Binder design against a bacterial YbjN domain-containing protein

The surface that the binder covers on this bacterial YbjN domain-containing protein spans strands, loops and helices, with a mixture of nonpolar, polar and charged side chains. The binder is a helical miniprotein of 73 residues. All structures and binding outcomes here are computed, and none comes from an experiment.

Target sequence: MKTILSVLEDFFQNDDWNYVRLEDTTILNTAFQGQNGRYECFAQAREQQHQCVFYSVSPLKVPPEKRHVVMEFITRANYGMVVGNFELDLSDGEVRYKTSLDVEDVDFTPTMVRNLVYPNLLIMDRYFPGVMRVVYGGLTAEEAIQEIER

Starting binder sequence: NKILTKKEMAEKILITLIYRAHQLGLSDNLPKIIDDFFEQFPELVKSKEEAREVWDYVVEKAKTKEDLIKLIQ

Predicted starting complex, target first:
Amino acid sequence: MKTILSVLEDFFQNDDWNYVRLEDTTILNTAFQGQNGRYECFAQAREQQHQCVFYSVSPLKVPPEKRHVVMEFITRANYGMVVGNFELDLSDGEVRYKTSLDVEDVDFTPTMVRNLVYPNLLIMDRYFPGVMRVVYGGLTAEEAIQEIER
Amino acid sequence: NKILTKKEMAEKILITLIYRAHQLGLSDNLPKIIDDFFEQFPELVKSKEEAREVWDYVVEKAKTKEDLIKLIQ
């Protein structure tokens, strides 16, 4: 029986990604060079739960004093997103985008992996400049969203 | 995309941040951005010596905006 991990590996190999499997896990670690940033990525096979999860991680953690304005920024960005969402870890300022899929009783395919991966990266890369504008550029969350979504 | 060492990954991330900071009009904030980067990602840069090596590479390779563009492609 094909595992979620094997389908993930099929996708990354066939799409010519360089990746490593994190030791003693079902997590693949890789990176993506976007136009606006370079994002560390994690693809996780939750075999027992029948879930596939993909994360792209912002290359900057949010300083404590800017976490509340970034919280508003991602709340505004998330509203209306169909595939995935931004998350902010308030304890360390990490921003990530998460896409995931429940594949219980599904014939899980590399195409489904592609559809978790590329929309994730596109959205992270689209919005990351807004994180920089809010954290360092003095924009409000609303101003930064308006610049991105106009 | 070849697999990069943690140090090489830090270099590419930093170059991209510097380029984007310039494009966004945040050049005056670069010292803060750089300090935050090195302070916040110890898994990429484990020591002051590694941070200096990453910085020296970026400074040597990216003397102009045009150099930065070439390095992130």
């Amino acid at each position: 029986m094909k595992t979620i991990l094997s389908v993930l590996e099929d996708f990354f190999q066939n799409d010519d990604w360089n990746y490593v499997r994190l030791e003693d896990t079902t997590i693949l670690n890789t990176a993506f060079q976007g136009q606006n940033g370079r994002y560390e990525c994690f693809a996780q096979a939750r075999e027992q739960q029948h879930q596939c999860v993909f994360y792209s991680v912002s290359p900057l953690k949010v300083p404590p004093e800017k976490r509340h304005v970034v919280m508003e920024f991602i709340t505004r960005a998330n509203y209306g997103m169909v595939v995935g969402n931004f998350e902010l870890d308030l304890s360390d300022g990490e921003v990530r985008y998460k896409t995931s899929l429940d594949v219980e009783d599904v014939d899980f395919t590399p195409t489904m992996v592609r559809n978790l991966v590329y929309p994730n990266l596109l959205i992270m890369d689209r919005y990351f400049p807004g994180v920089m504008r809010v954290v360092y550029g003095g924009l409000t969350a609303e101003e930064a969203i308006q610049e991105i979504e106009r | 995309n070849k697999i990069l060492t943690k140090k090489e990954m830090a270099e590419k991330i930093l170059i991209t941040l510097i380029y984007r900071a310039h494009q966004l009009g945040l050049s005056d904030n670069l010292p803060k951005i750089i300090d935050d980067f090195f302070e916040q990602f110890p898994e990429l840069v484990k020591s002051k010596e590694e941070a200096r090596e990453v910085w020296d590479y970026v400074v040597e390779k990216a003397k102009t905006k045009e150099d930065l563009i070439k390095l992130i492609q």

Mutations are always in the binder. Each variant is made from, and compared with, the running best, which is initially the starting design.

Variant 1. What does A21R+F37N, in helices 1 and 2, do to binding? Prediction: The modelled interaction gets weaker. The pair replaces a small side chain with a long, charged one and an aromatic ring with a polar amide. Neither the starting design nor this variant has a reliable placement on the target, so contacts cannot explain the loss.

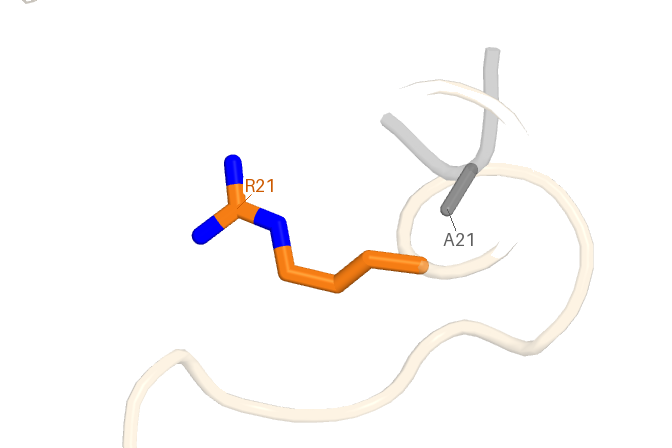
A21R, with the old binder laid onto the new pose and no target residue near enough to draw; close-ups show old side chains in gray, new ones in orange and target residues in blue. The close-ups each come from a single predicted structure, whose polar contacts are dashed; the text counts only contacts that most of the models share.

Variant 2. How does Q40H, in helix 2, fare? Prediction: Predicted affinity is about the same. The original glutamine has no dependable contacts to compare, while the histidine rests against target K61 and makes a backbone hydrogen bond to it. These contacts bring no clear gain, and the mutation is not kept.

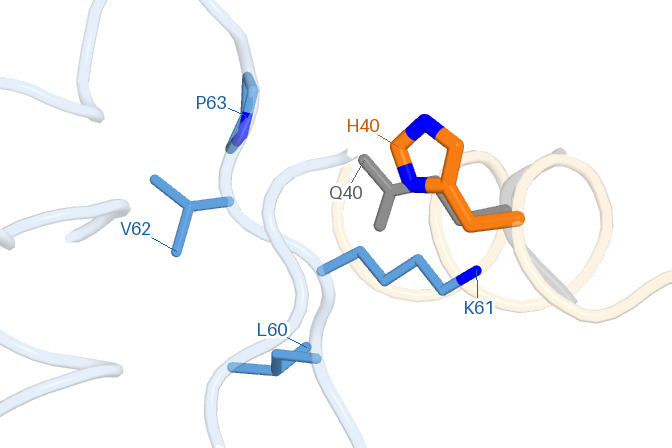
Q40H with target L60, K61, V62 and P63.

Variant 3. What follows from T16S+L17W, in helix 1? Prediction: Predicted affinity is lower. Position 16 loses a methyl group while its neighbor gains a bulky double ring. The binding geometry is uncertain before and after, and neither mutation can be singled out.

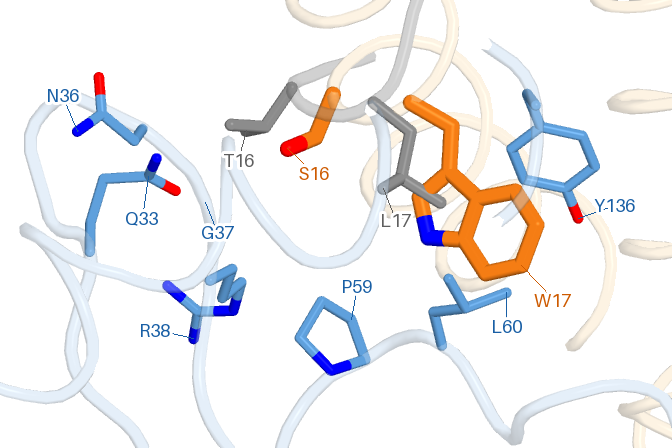
T16S+L17W with target Q33, N36, G37, R38, P59, L60 and Y136.

Variant 4. What is the effect of K6R+I33A, in helices 1 and 2? Prediction: The pair weakens the modelled interaction. K6R preserves a positive charge, whereas I33A removes most of a hydrophobic side chain. The latter is the larger chemical change, but with no settled pose its role remains a guess.

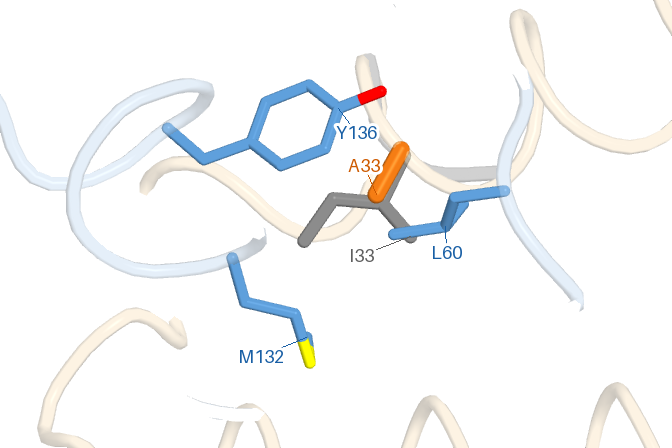
I33A with target L60, M132 and Y136.

Variant 5. Where does I72F, in helix 4, leave the design? Prediction: The modelled interaction is essentially unchanged. The isoleucine has no trustworthy placement, and the phenylalanine only grazes target Q33, probably too lightly to matter. I72 stays.

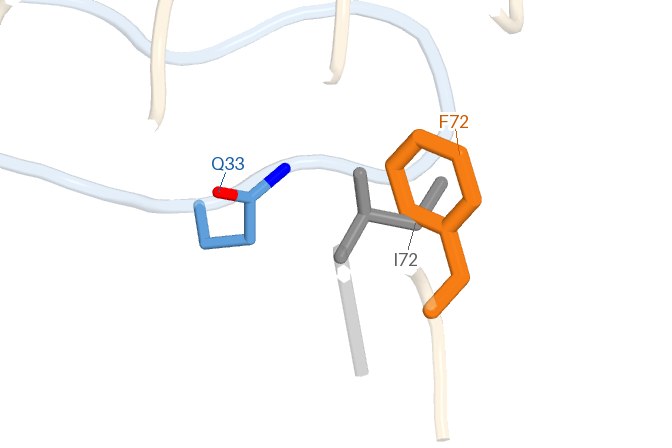
I72F with target Q33.

Variant 6. What happens with I33K, in helix 2? Prediction: Predicted affinity is lower. A branched hydrocarbon gives way to a flexible, charged chain. Neither design docks convincingly, but the result suggests that this position needs nonpolar packing.

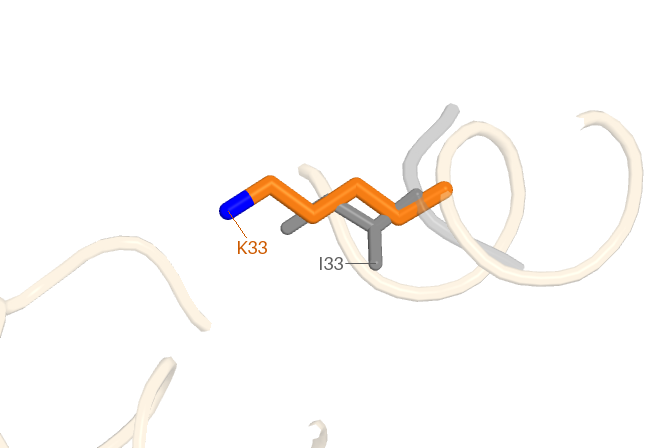
I33K, with the old binder laid onto the new pose and no target residue within drawing range.

Variant 7. How does I33S compare at the same position? Prediction: Here too the modelled interaction gets weaker, with the pose unresolved. Alanine (alongside K6R), lysine and serine differ in size and charge, but all lack isoleucine's branched hydrophobic bulk, which may be what counts.

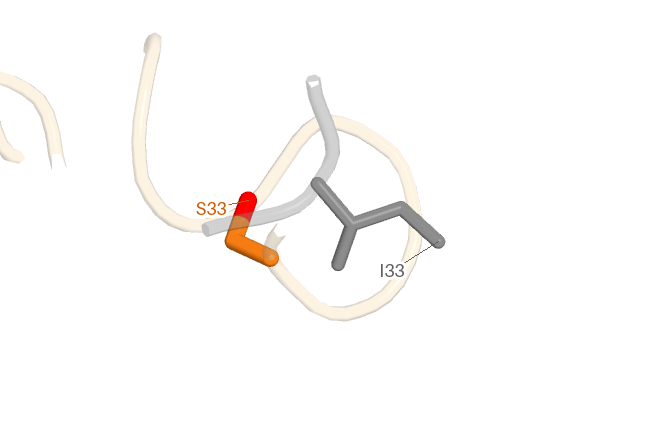
I33S, with the old binder laid onto the new pose and no target residue close enough to show.

Variant 8. What comes of I13L+L17Y, in helix 1? Prediction: The result is lower predicted affinity. One mutation shifts a branch point and the other introduces a ring bearing a hydroxyl. There are no reliable contacts on either side of the change to tell their effects apart.

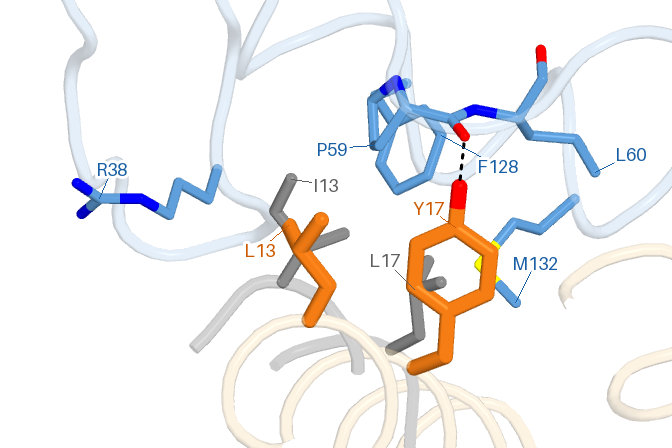
I13L+L17Y with target R38, P59, L60, F128 and M132.

Variant 9. What does L17W do on its own? Prediction: The modelled interaction gets weaker, so tryptophan is unfavorable even without T16S. Every variant with an aromatic ring here loses ground, suggesting that the space suits leucine better, although no firm pose confirms this. The starting design is still the running best.

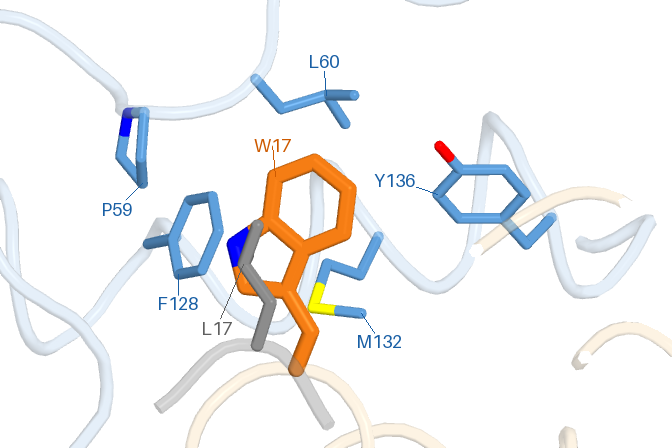
L17W with target P59, L60, F128, M132 and Y136.

Variant 10. How does M9I+Q40E, in helices 1 and 2, perform? Prediction: Predicted affinity is lower. Flexible methionine becomes a stiffer, branched residue, and a neutral amide becomes an acid. The binder's position remains uncertain, leaving the cause open.

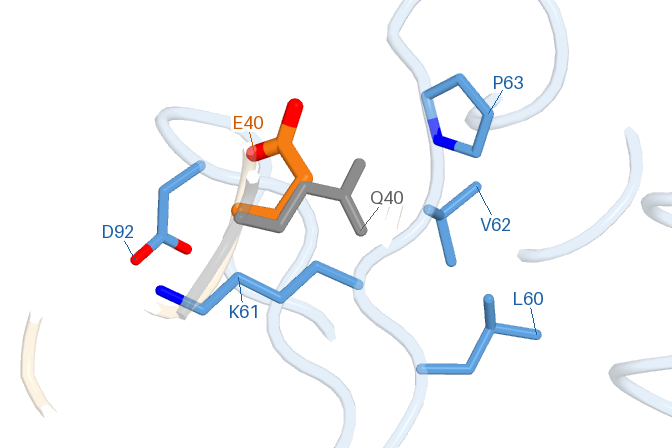
Q40E with target L60, K61, V62, P63 and D92.

Variant 11. What is the effect of R20L, in helix 1? Prediction: The modelled interaction gets far stronger. With arginine the binder has no reliable pose; with leucine it has one, in which L20 nestles against target N36, F128 and P129. A compact hydrocarbon probably suits the phenylalanine and proline rings better than arginine's broad, charged tip does. This variant becomes the running best.

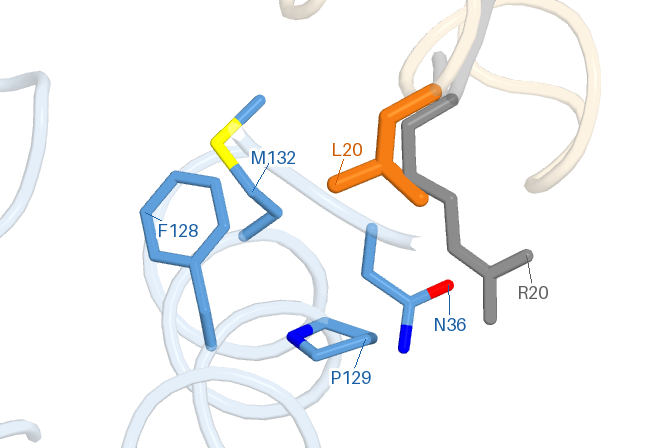
R20L with target N36, F128, P129 and M132.

Variant 12. What happens with K12Y+L26F, in helices 1 and 2? Prediction: Predicted affinity is much lower. In the running best, K12 lies against target R38 despite their like charges, and L26 sits on target M132 and Y136. With both mutations the pose is no longer dependable. Any relief of charge repulsion seems outweighed, perhaps by crowding, but either ring could be responsible. Neither is kept.

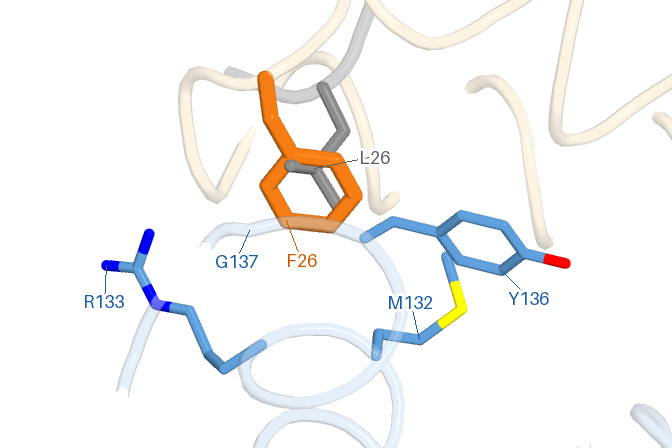
L26F with target M132, R133, Y136 and G137.

Variant 13. How does M9E+V58T, in helices 1 and 3, fare? Prediction: The modelled interaction gets stronger. M9 leans on target E40, whereas E9 forms a salt bridge with target R38. Position 58 has no persistent target contact in either form. The gain comes despite binder L4, L17 and K65 losing contact with target T30, P59 and Q35, respectively. The charge pair is the likelier cause, though it is not tested alone. Both mutations join the running best.

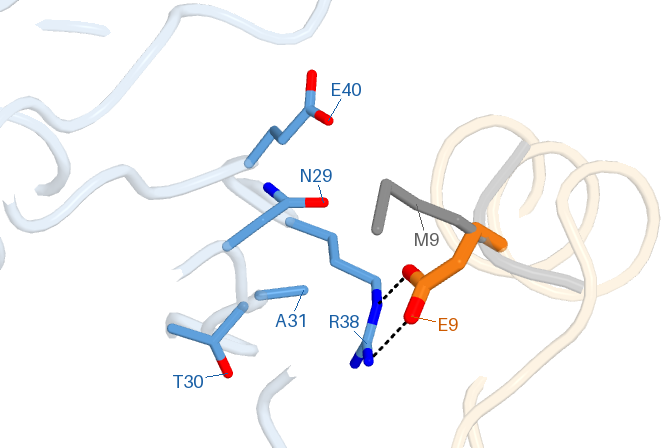
M9E with target N29, T30, A31, R38 and E40.

Variant 14. What follows from L20K+F37L, in helices 1 and 2? Prediction: Predicted affinity stays about level. Unlike L20, K20 does not touch target F128 or P129, but it retains N36, adds a hydrogen bond to it and reaches M132. Position 37 contacts target L60 as either phenylalanine or leucine. Elsewhere, binder L17 regains target P59 and binder L24 gains target M132, which binder I33 loses. These exchanges may cancel out, and they suggest that positive charge alone does not explain arginine's poor showing at position 20. The pair is not carried forward.

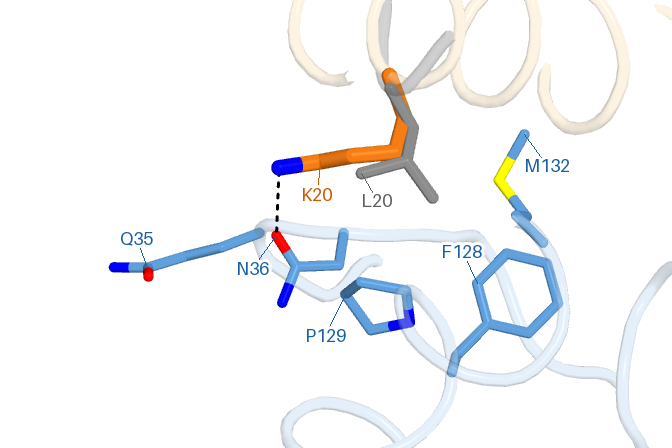
L20K with target Q35, N36, F128, P129 and M132.

Variant 15. What does E53K, in helix 3, do? Prediction: The modelled interaction hardly changes. Neither glutamate nor lysine stays in touch with the target, which probably explains why reversing the charge matters so little. E53 is retained.

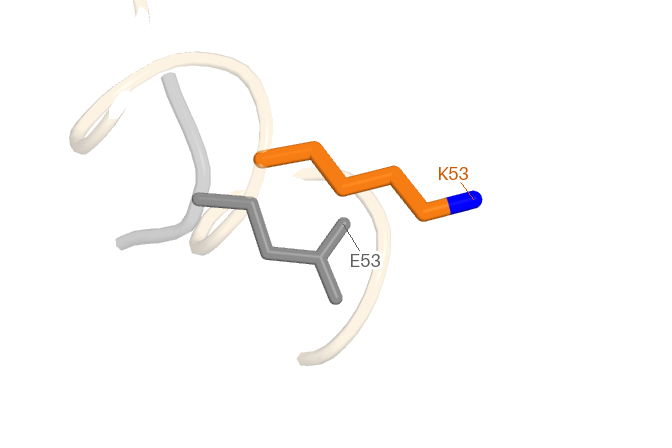
E53K, with the old binder laid onto the new pose and no target residue near enough to appear.

Variant 16. Where does I69L, in helix 4, leave the design? Prediction: There is no clear shift in predicted affinity. The two isomers are similarly hydrophobic, and neither makes lasting contact with the target. The running best keeps I69.

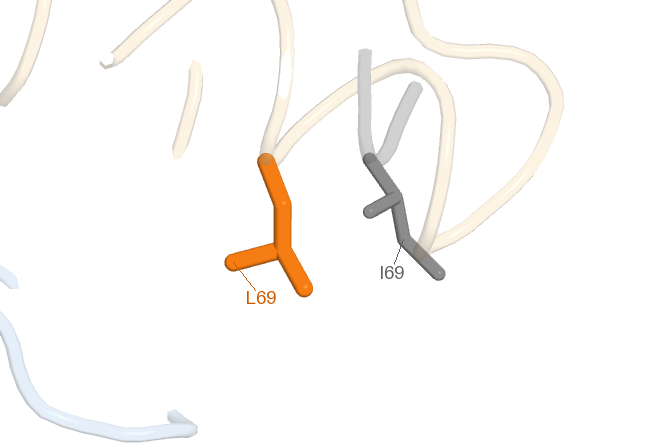
I69L, with no target residue within drawing range.

Variant 17. What comes of K2R+L24M, in the N-terminal loop and helix 1? Prediction: Predicted affinity is higher. Position 2 only brushes target N18 with either side chain. L24 rests on target P129 and R133; M24 keeps both, reaches M132 and adds a backbone hydrogen bond to R133. Meanwhile binder K65 regains target Q35, and binder L17 loses target M132. Methionine's longer, flexible chain plausibly fits this helical surface better, though its effect is not separated from that of K2R. Both mutations are kept.

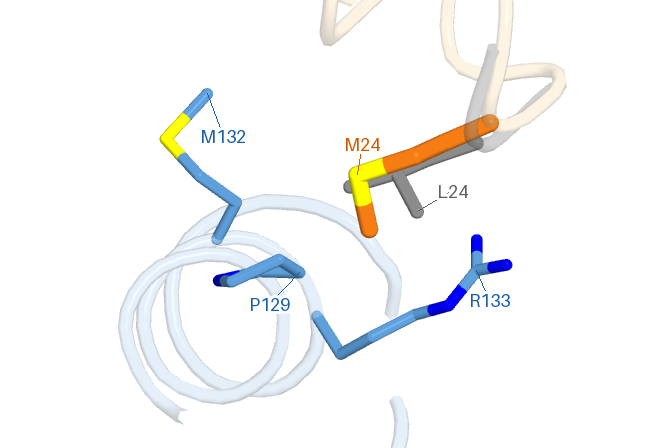
L24M with target P129, M132 and R133.

The best design overall is variant 17, which carries K2R+M9E+R20L+L24M+V58T. Its modelled interaction is far stronger than that of the starting design, and its interface is predicted with confidence.

Final binder sequence: NRILTKKEEAEKILITLIYLAHQMGLSDNLPKIIDDFFEQFPELVKSKEEAREVWDYTVEKAKTKEDLIKLIQ

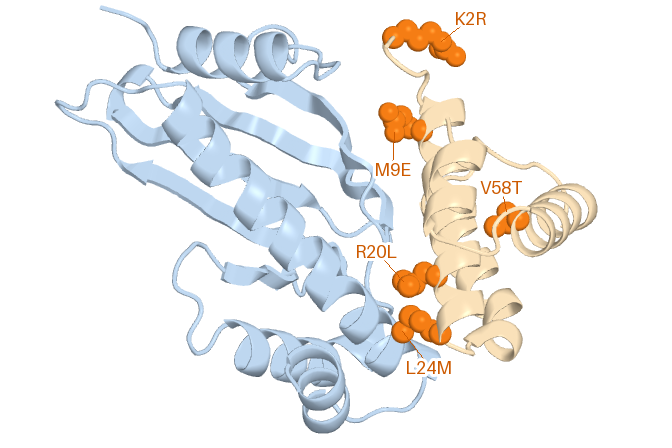
The whole final complex, with the target in pale blue, the binder in pale orange and side chains that differ from the start as orange spheres.

For this target, the predictions favor a center of medium-sized hydrophobic side chains on binder helices 1 and 2. L17 covers target P59, L60 and F128; L20 covers N36, F128 and P129; M24 covers P129, M132 and R133; and L26 and I33 share M132 and Y136. Leucine at position 20 has the clearest support, although lysine is tolerated alongside F37L.

Around that center, the models favor polar partners. An acid at binder position 9 pairs with target R38, against which binder K12 and I13 also pack. Hydrogen bonds link binder T16 to target Q33, binder N29 and D36 to target Y136, binder Q40 to the backbone of target P59 and K61, and binder K65 to target Q35 and N36. Most of these are features of the final model and are not tested individually.

The predictions argue against arginine at binder position 20, aromatic rings at 17, small or charged replacements at 33, and the combination K12Y+L26F. They show little to gain from the substitutions tried at 53 and 69, away from the interface, or from larger rings at 40 and 72 in the starting design.